# A helical minibinder at the surface of SixA

The starting design was a helical minibinder of 65 residues, modelled against the phosphohistidine phosphatase SixA from Idiomarina.

Target sequence: MRLYIMRHGHAVLPLSTQSDEERRLTPEGEQEVVTTATWLAQKAGQLDSCLVSPYIRAQQTATVAMGCVNTNSRNDVRELTPDTDPGKALTAVAAEIEAHNYQQVLLVSHMPLVSYLVHEIDRSKQPPIFPTGGIAVMEFDPQSLRGTFEQLMAAERCVV

Starting design: DEQAERLAALVRIMHRQGFTYEEILIELYEMRQSSPNITREVMREALKEVEELFREKERRRRRRR

Helix 1 of the binder lay along the target's Tyr116 and the loop carrying Gln126, Pro127 and Ile129, with the binder's Arg6 forming a salt bridge to target Asp85. Helix 2 paired Glu27 and Glu30 with the target's Arg7 and Arg23, and the loop after it met target Asp83.

All structures and changes in binding were computed from modelled interfaces, and none was measured. Each mutant of the binder was made from, and compared with, the best design so far, termed the reference.

## The end of helix 2 and the face of helix 1

The mutant with alanine in place of Gln33 was predicted to bind about as strongly as the reference. Both residues rested against the target's Pro14 from helix 2, suggesting that the glutamine amide added little. The reference was retained.

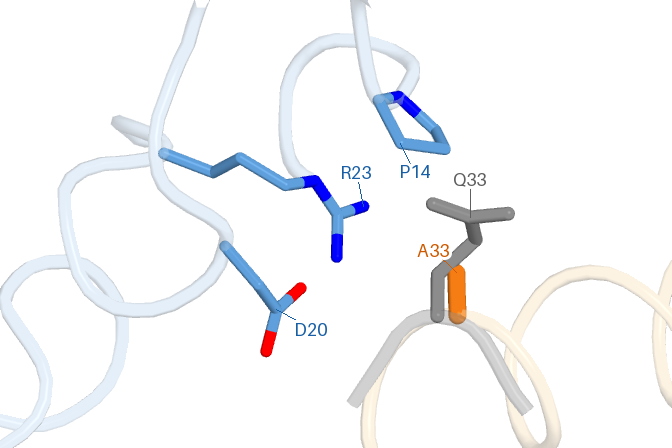
Alanine in place of Gln33 near target Pro14, Asp20 and Arg23, with the old side chain gray, the new one orange and target residues blue. Dashes in these pictures mark polar contacts in a single prediction; some don't hold up in repeat predictions, and the text doesn't count them.

Tyrosine in place of Gln3, with phenylalanine in place of Met14, greatly hindered predicted binding. Within helix 1, Gln3 had made no lasting contact, whereas Met14 had touched target Ile129. A rigid ring may have fitted there less well than flexible methionine, but the mutant could not be placed reliably, and neither edit was tested alone.

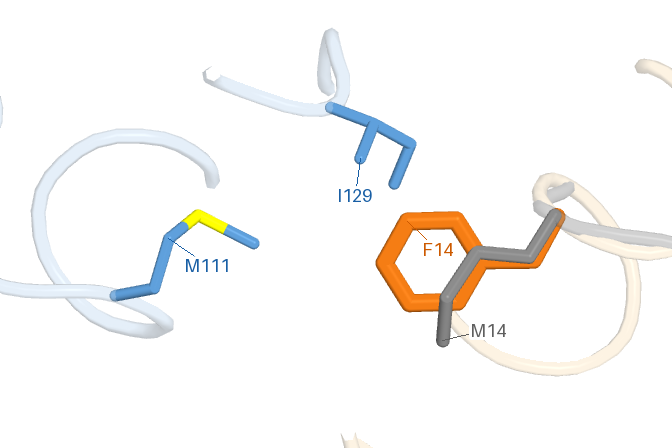
Phenylalanine in place of Met14, laid onto the earlier pose, beside target Met111 and Ile129.

With tryptophan in place of Leu10 and glutamine in place of Glu30, the modelled complex was far less tight than the reference. Leu10 had lain against target Tyr116, and Glu30 had paired with target Arg23. Added bulk or lost charge could have been responsible, though no dependable pose emerged to distinguish them.

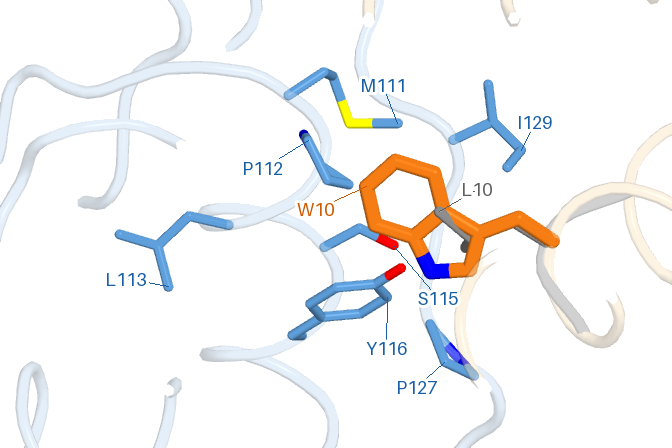
Tryptophan in place of Leu10, laid onto the earlier pose, among target Met111, Pro112, Tyr116 and Ile129.

Tryptophan in place of Phe19 and valine in place of Ser35 together destabilized the predicted complex. Both were loop positions: Phe19 had contacted target Ile129, while Ser35 had only grazed target Pro82 and Asp83. The mutant's placement was uncertain, so its contacts offered no explanation.

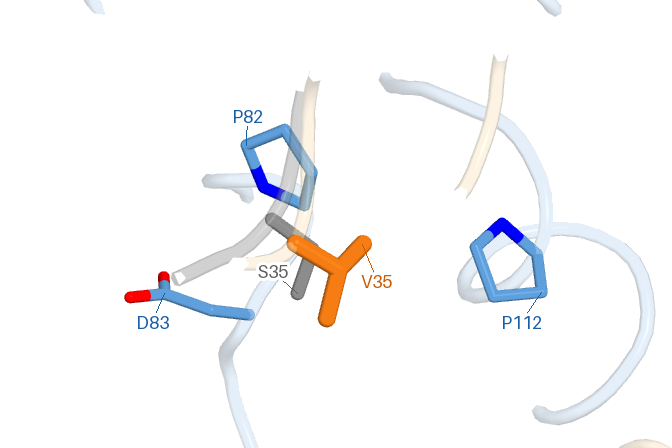
Valine in place of Ser35 near target Pro82, Asp83 and Pro112.

A mutant with methionine in place of Arg6, serine in place of Leu7 and glutamate in place of Ile13 was expected to bind far less strongly. Leu7 had scarcely reached target Tyr116, but Arg6 had paired with target Asp85, and Ile13 had sat against target Gln126, Pro127 and Ile129. Removing a salt bridge and putting charge into a largely nonpolar contact were both plausible costs, although no reliable pose was found.

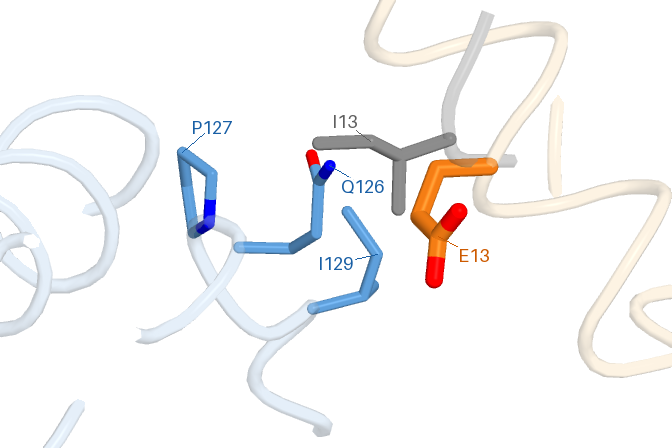
Glutamate in place of Ile13 beside target Gln126, Pro127 and Ile129.

Valine in place of Arg6, leucine in place of Ile13, phenylalanine in place of Met14 and arginine in place of Ser35 jointly hindered computed binding by a wide margin. The edits removed the charge facing target Asp85, reshaped the surface against target Ile129 and lengthened a loop side chain. Without a trustworthy pose, the loss could not be apportioned.

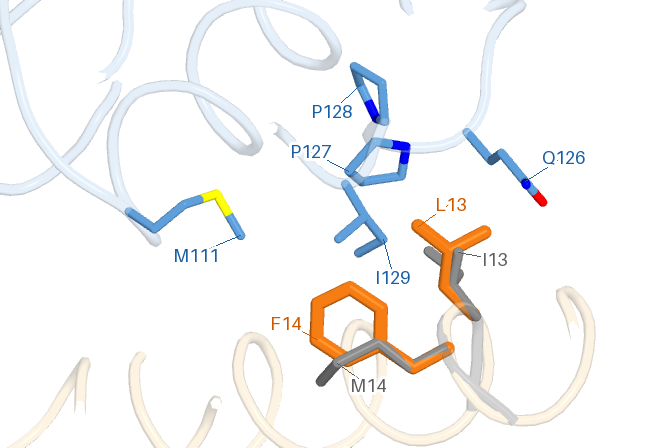
Leucine in place of Ile13 and phenylalanine in place of Met14, laid onto the earlier pose, beside target Met111, Gln126, Pro127 and Ile129.

## The acidic side of helix 2 and the adjoining loop

With asparagine in place of Ala9, arginine in place of Tyr21, aspartate in place of Glu30 and arginine in place of Asn37, the complex was predicted to be tighter, and this mutant became the reference. Asn9 gained a hydrogen bond to target Tyr116, as did the backbone of the binder's Arg6. Asp30, though shorter than glutamate, paired with target Arg7 as well as Arg23. Arg37 kept the hydrogen bond to the backbone of target Asp83 and also lay against that residue, while position 21 stayed off the interface. Any of these additions might have contributed.

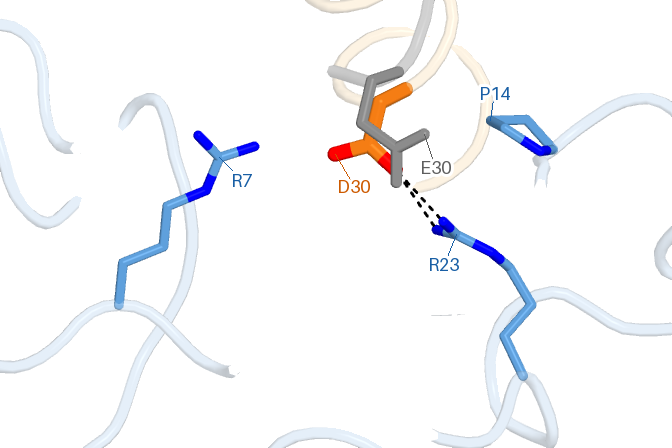
Aspartate in place of Glu30 near target Arg7, Pro14 and Arg23.

Valine in place of Ser35, now alone, stabilized the modelled complex and was carried forward. Serine had touched target Asp83 in this reference, and valine also reached Pro82, whose nonpolar ring probably suited its methyl groups. The binder's Arg37 gained a salt bridge to target Asp83, although its Leu10 lost contact with target Pro112. The earlier loss with this valine may therefore have reflected the accompanying tryptophan or the different background.

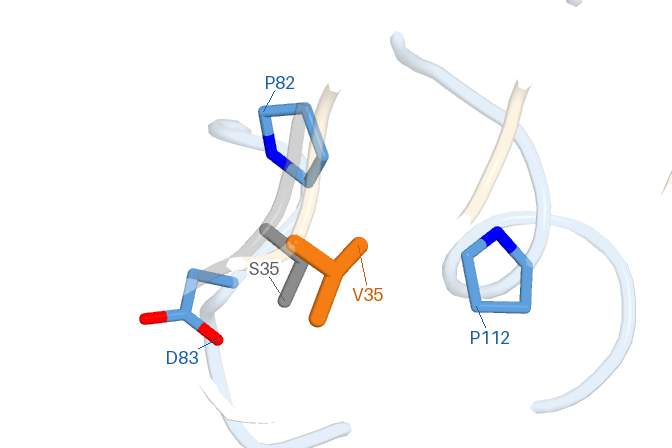
Valine in place of Ser35 beside target Pro82, Asp83 and Pro112.

## The middle of helix 1 and the polar contacts of helix 2

The mutant with tyrosine in place of Leu10 was predicted to bind far less strongly than the reference. Leucine had fitted against target Tyr116 and Ile129, whereas the tyrosine mutant had no well-defined position. Because this edit stood alone, it suggested, in keeping with the tryptophan mutant, that the site accommodated a large ring poorly.

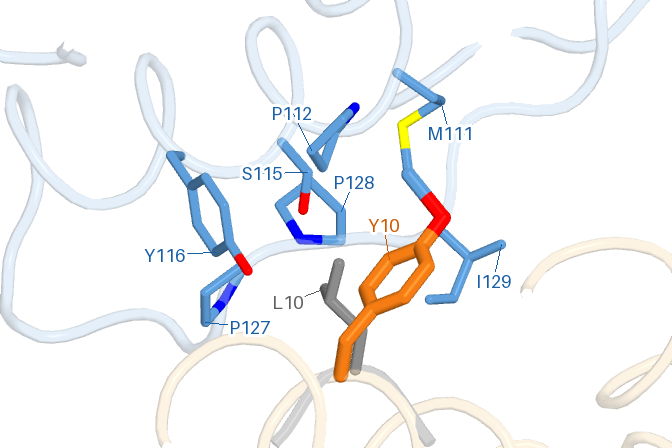
Tyrosine in place of Leu10 among target Pro112, Ser115, Tyr116 and Ile129.

Lysine in place of Arg16, leucine in place of Glu27 and aspartate in place of Ser34 severely hindered predicted binding. Lys16 lost the hydrogen bond to target Gln126, and Leu27 exchanged the salt bridge to target Arg7 for contact with Ile129. Ser34 had hydrogen-bonded to target Asp20 and Arg57; aspartate instead engaged target Arg7, His8, His110 and Met111, with a backbone bond to Arg57. The binder shifted, separating its Ile13 and Phe19 from target Ile129 and its Asp30 from target Arg23. The new contacts evidently did not repay those lost.

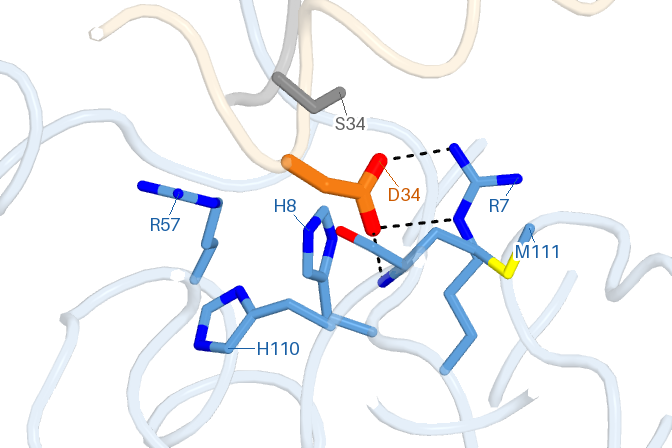
Aspartate in place of Ser34, with the old binder laid onto the new pose, near target Arg7, His8, Arg57, His110 and Met111.

## The interface rim and the contacts around target Pro112

With phenylalanine in place of His15, alanine in place of Gln33 and lysine in place of Arg37, the computed complex was tighter, and the mutant became the reference. Position 15 in helix 1 remained clear of the target, and Ala33 still touched target Pro14. Lys37 gave up the contacts with target Asp83, and the binder's Arg16 lost its bond to target Gln126. The contacts did not account for the gain.

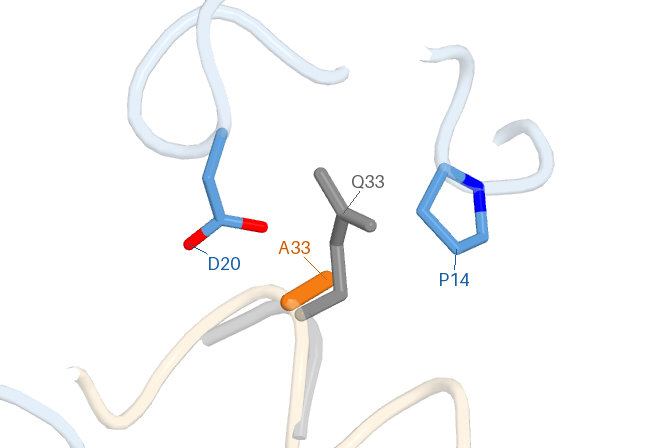
Alanine in place of Gln33 near target Pro14 and Asp20.

Valine in place of Arg6 destabilized the predicted complex. It retained contact with target Tyr116, including the backbone hydrogen bond, and touched Pro112, but lost the salt bridge to Asp85 and the contact with Pro86. The binder's Val35 also parted from target Pro112. A short, uncharged side chain seemed ill suited to a position facing an aspartate.

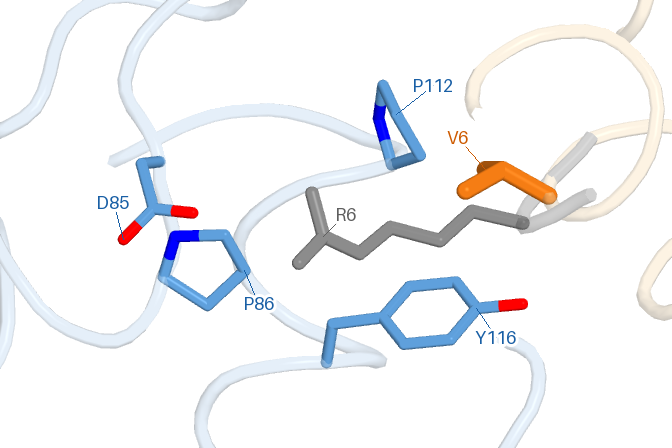
Valine in place of Arg6 near target Asp85, Pro86, Pro112 and Tyr116.

The mutant with valine in place of Met31 was expected to bind less strongly. From helix 2, methionine had spanned target Met111 and Pro112, whereas valine reached only the proline, and the binder's Val35 again lost its contact with that residue. This nonpolar patch probably needed the longer side chain.

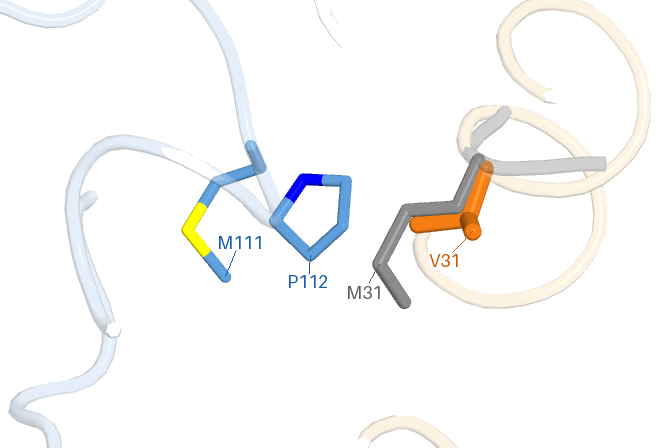
Valine in place of Met31 beside target Met111 and Pro112.

Methionine in place of Gln3, with arginine in place of Lys37, helped modelled binding, and both edits were kept. Position 3 made no persistent contact either way, while Arg37 restored the hydrogen bond to the backbone of target Asp83, and the binder's Val35 left target Pro112. The restored bond was a plausible contributor, but arginine was not tested alone, and an earlier gain had accompanied its removal.

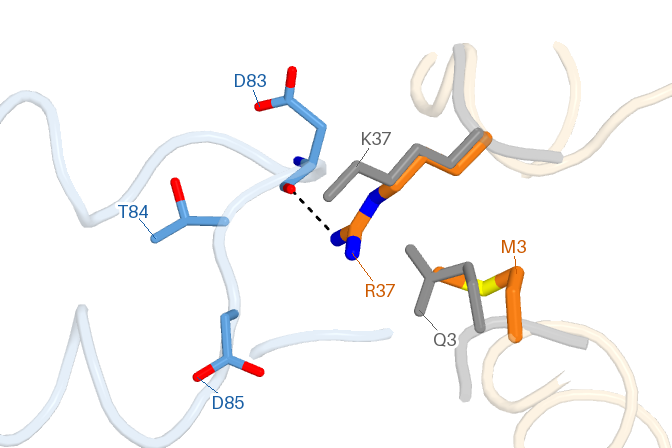
Arginine in place of Lys37 and methionine in place of Gln3, with target Asp83, Thr84 and Asp85.

## Helix 1 and the two loops

With phenylalanine in place of Leu10, serine in place of Pro36 and tyrosine in place of Arg37, the predicted complex was far less tight. Phe10 added target Met111 and Ser115 to leucine's contacts with Pro112, Tyr116 and Ile129. Ser36 hydrogen-bonded to target Asp83, which proline had simply touched, but Tyr37 lost the bond to that residue's backbone and only brushed the surface. The binder's Arg6 lost target Asp85, Pro86 and its backbone bond to Tyr116. The ring may have displaced helix 1, although the loop edits could also have contributed.

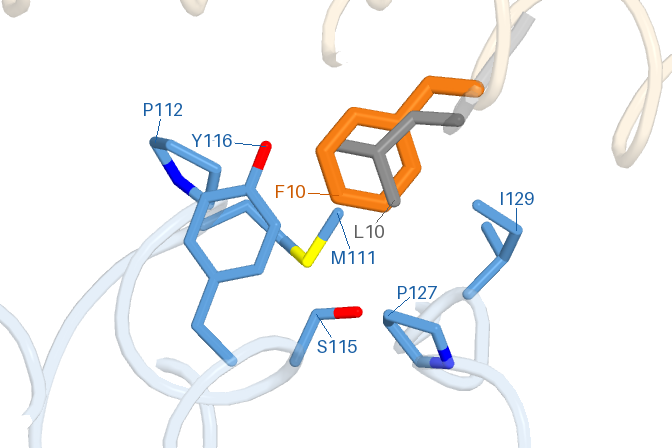
Phenylalanine in place of Leu10 among target Met111, Pro112, Ser115, Tyr116 and Ile129.

Tyrosine in place of Phe19 and glutamate in place of Ile26 left the computed stability essentially unchanged, so the reference stood. Tyrosine preserved the ring contact with target Ile129, and Glu26 in helix 2, where isoleucine had made no contact, only skimmed target His10. Both positions appeared to tolerate added polarity.

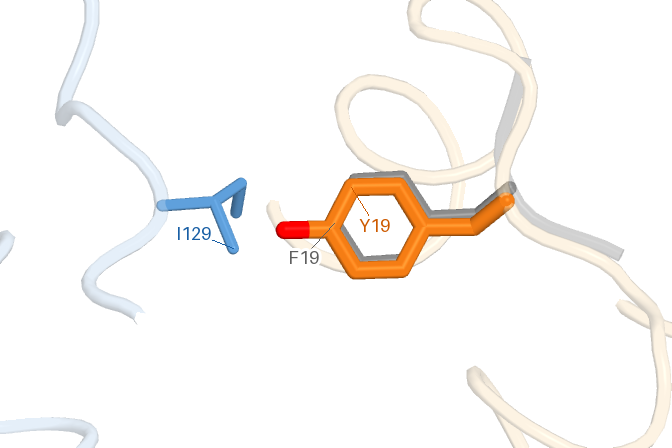
Tyrosine in place of Phe19 beside target Ile129.

A mutant with lysine in place of Arg6, arginine in place of Ala33 and aspartate in place of Arg40 was predicted to bind about as strongly as the reference and was not adopted. Lys6 kept the contacts with target Tyr116 but not those with Asp85 or Pro86. Arg33 still touched target Pro14, though it approached the like charge of Arg23, and position 40 in helix 3 remained out of contact. The salt bridge at position 6 thus seemed dispensable when a long, positive side chain remained, unless the other edits compensated.

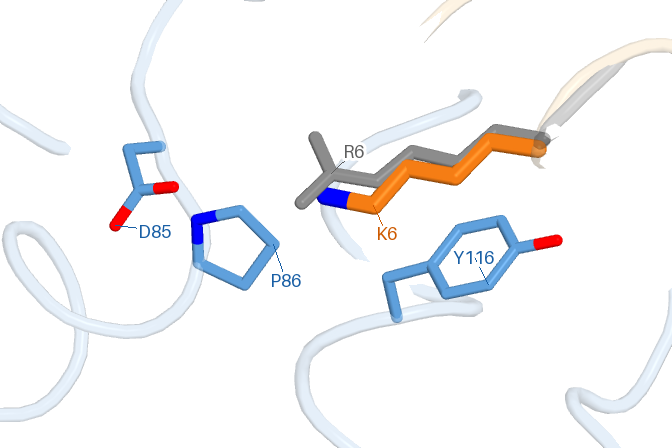
Lysine in place of Arg6 near target Asp85, Pro86 and Tyr116.

Phenylalanine in place of Leu10, with alanine in place of Val35, greatly hindered predicted binding. Leucine had contacted target Pro112, Tyr116 and Ile129, and valine target Pro82 and Asp83; the mutant could not be positioned with confidence. The result agreed with the other aromatic edits at position 10, though shortening Val35 may have added to the loss.

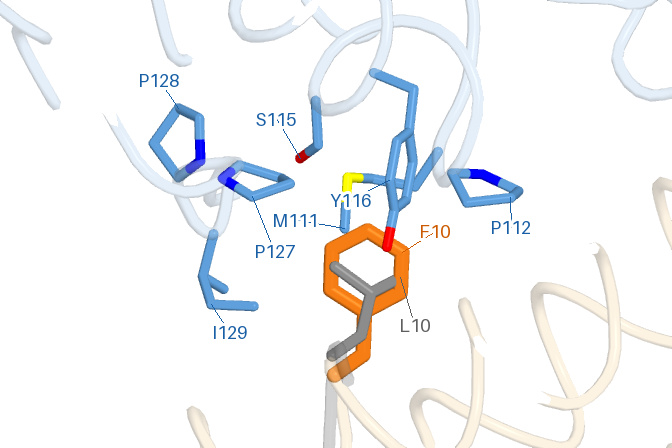
Phenylalanine in place of Leu10 near target Pro112, Tyr116, Pro127 and Ile129.

## What the target favored

The best design was the reference established by methionine in place of Gln3 and arginine in place of Lys37. It differed from the start at Met3, Asn9, Phe15, Arg21, Asp30, Ala33, Val35 and Arg37, and was predicted to bind far better, through a confidently modelled interface.

Final design: DEMAERLANLVRIMFRQGFTREEILIELYDMRASVPRITREVMREALKEVEELFREKERRRRRRR

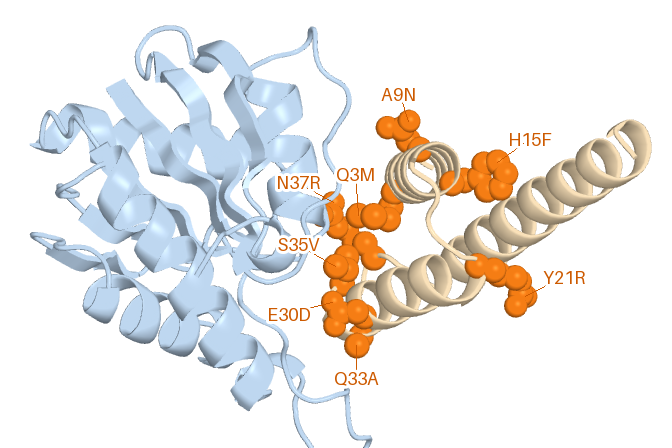
The whole final complex, with the target pale blue, the binder pale orange and side chains that differ from the start as orange spheres.

On helix 1, the predictions favored leucine at position 10, with Ile13, Met14 and the loop's Phe19 completing a nonpolar surface against target Ile129; tyrosine was tolerated at 19. Position 6 suited a long, positive side chain near target Asp85, and Asn9 offered a hydrogen bond to target Tyr116.

On helix 2, the better designs kept acidic residues at 27 and 30 facing target Arg7 and Arg23, and a small hydroxyl side chain at 34 for target Asp20 and Arg57, although these were only varied alongside other edits. Single edits supported methionine at 31, against target Met111 and Pro112, and valine at 35, against target Pro82. Position 33 was permissive, and either arginine or lysine served at 37, beside target Asp83.

The predictions weighed most clearly against aromatic rings at position 10 and against shortening position 6 or 31 to valine. With less certainty, they disfavored phenylalanine at 14 and new contacts gained by shifting the binder away from target Ile129 and Arg23.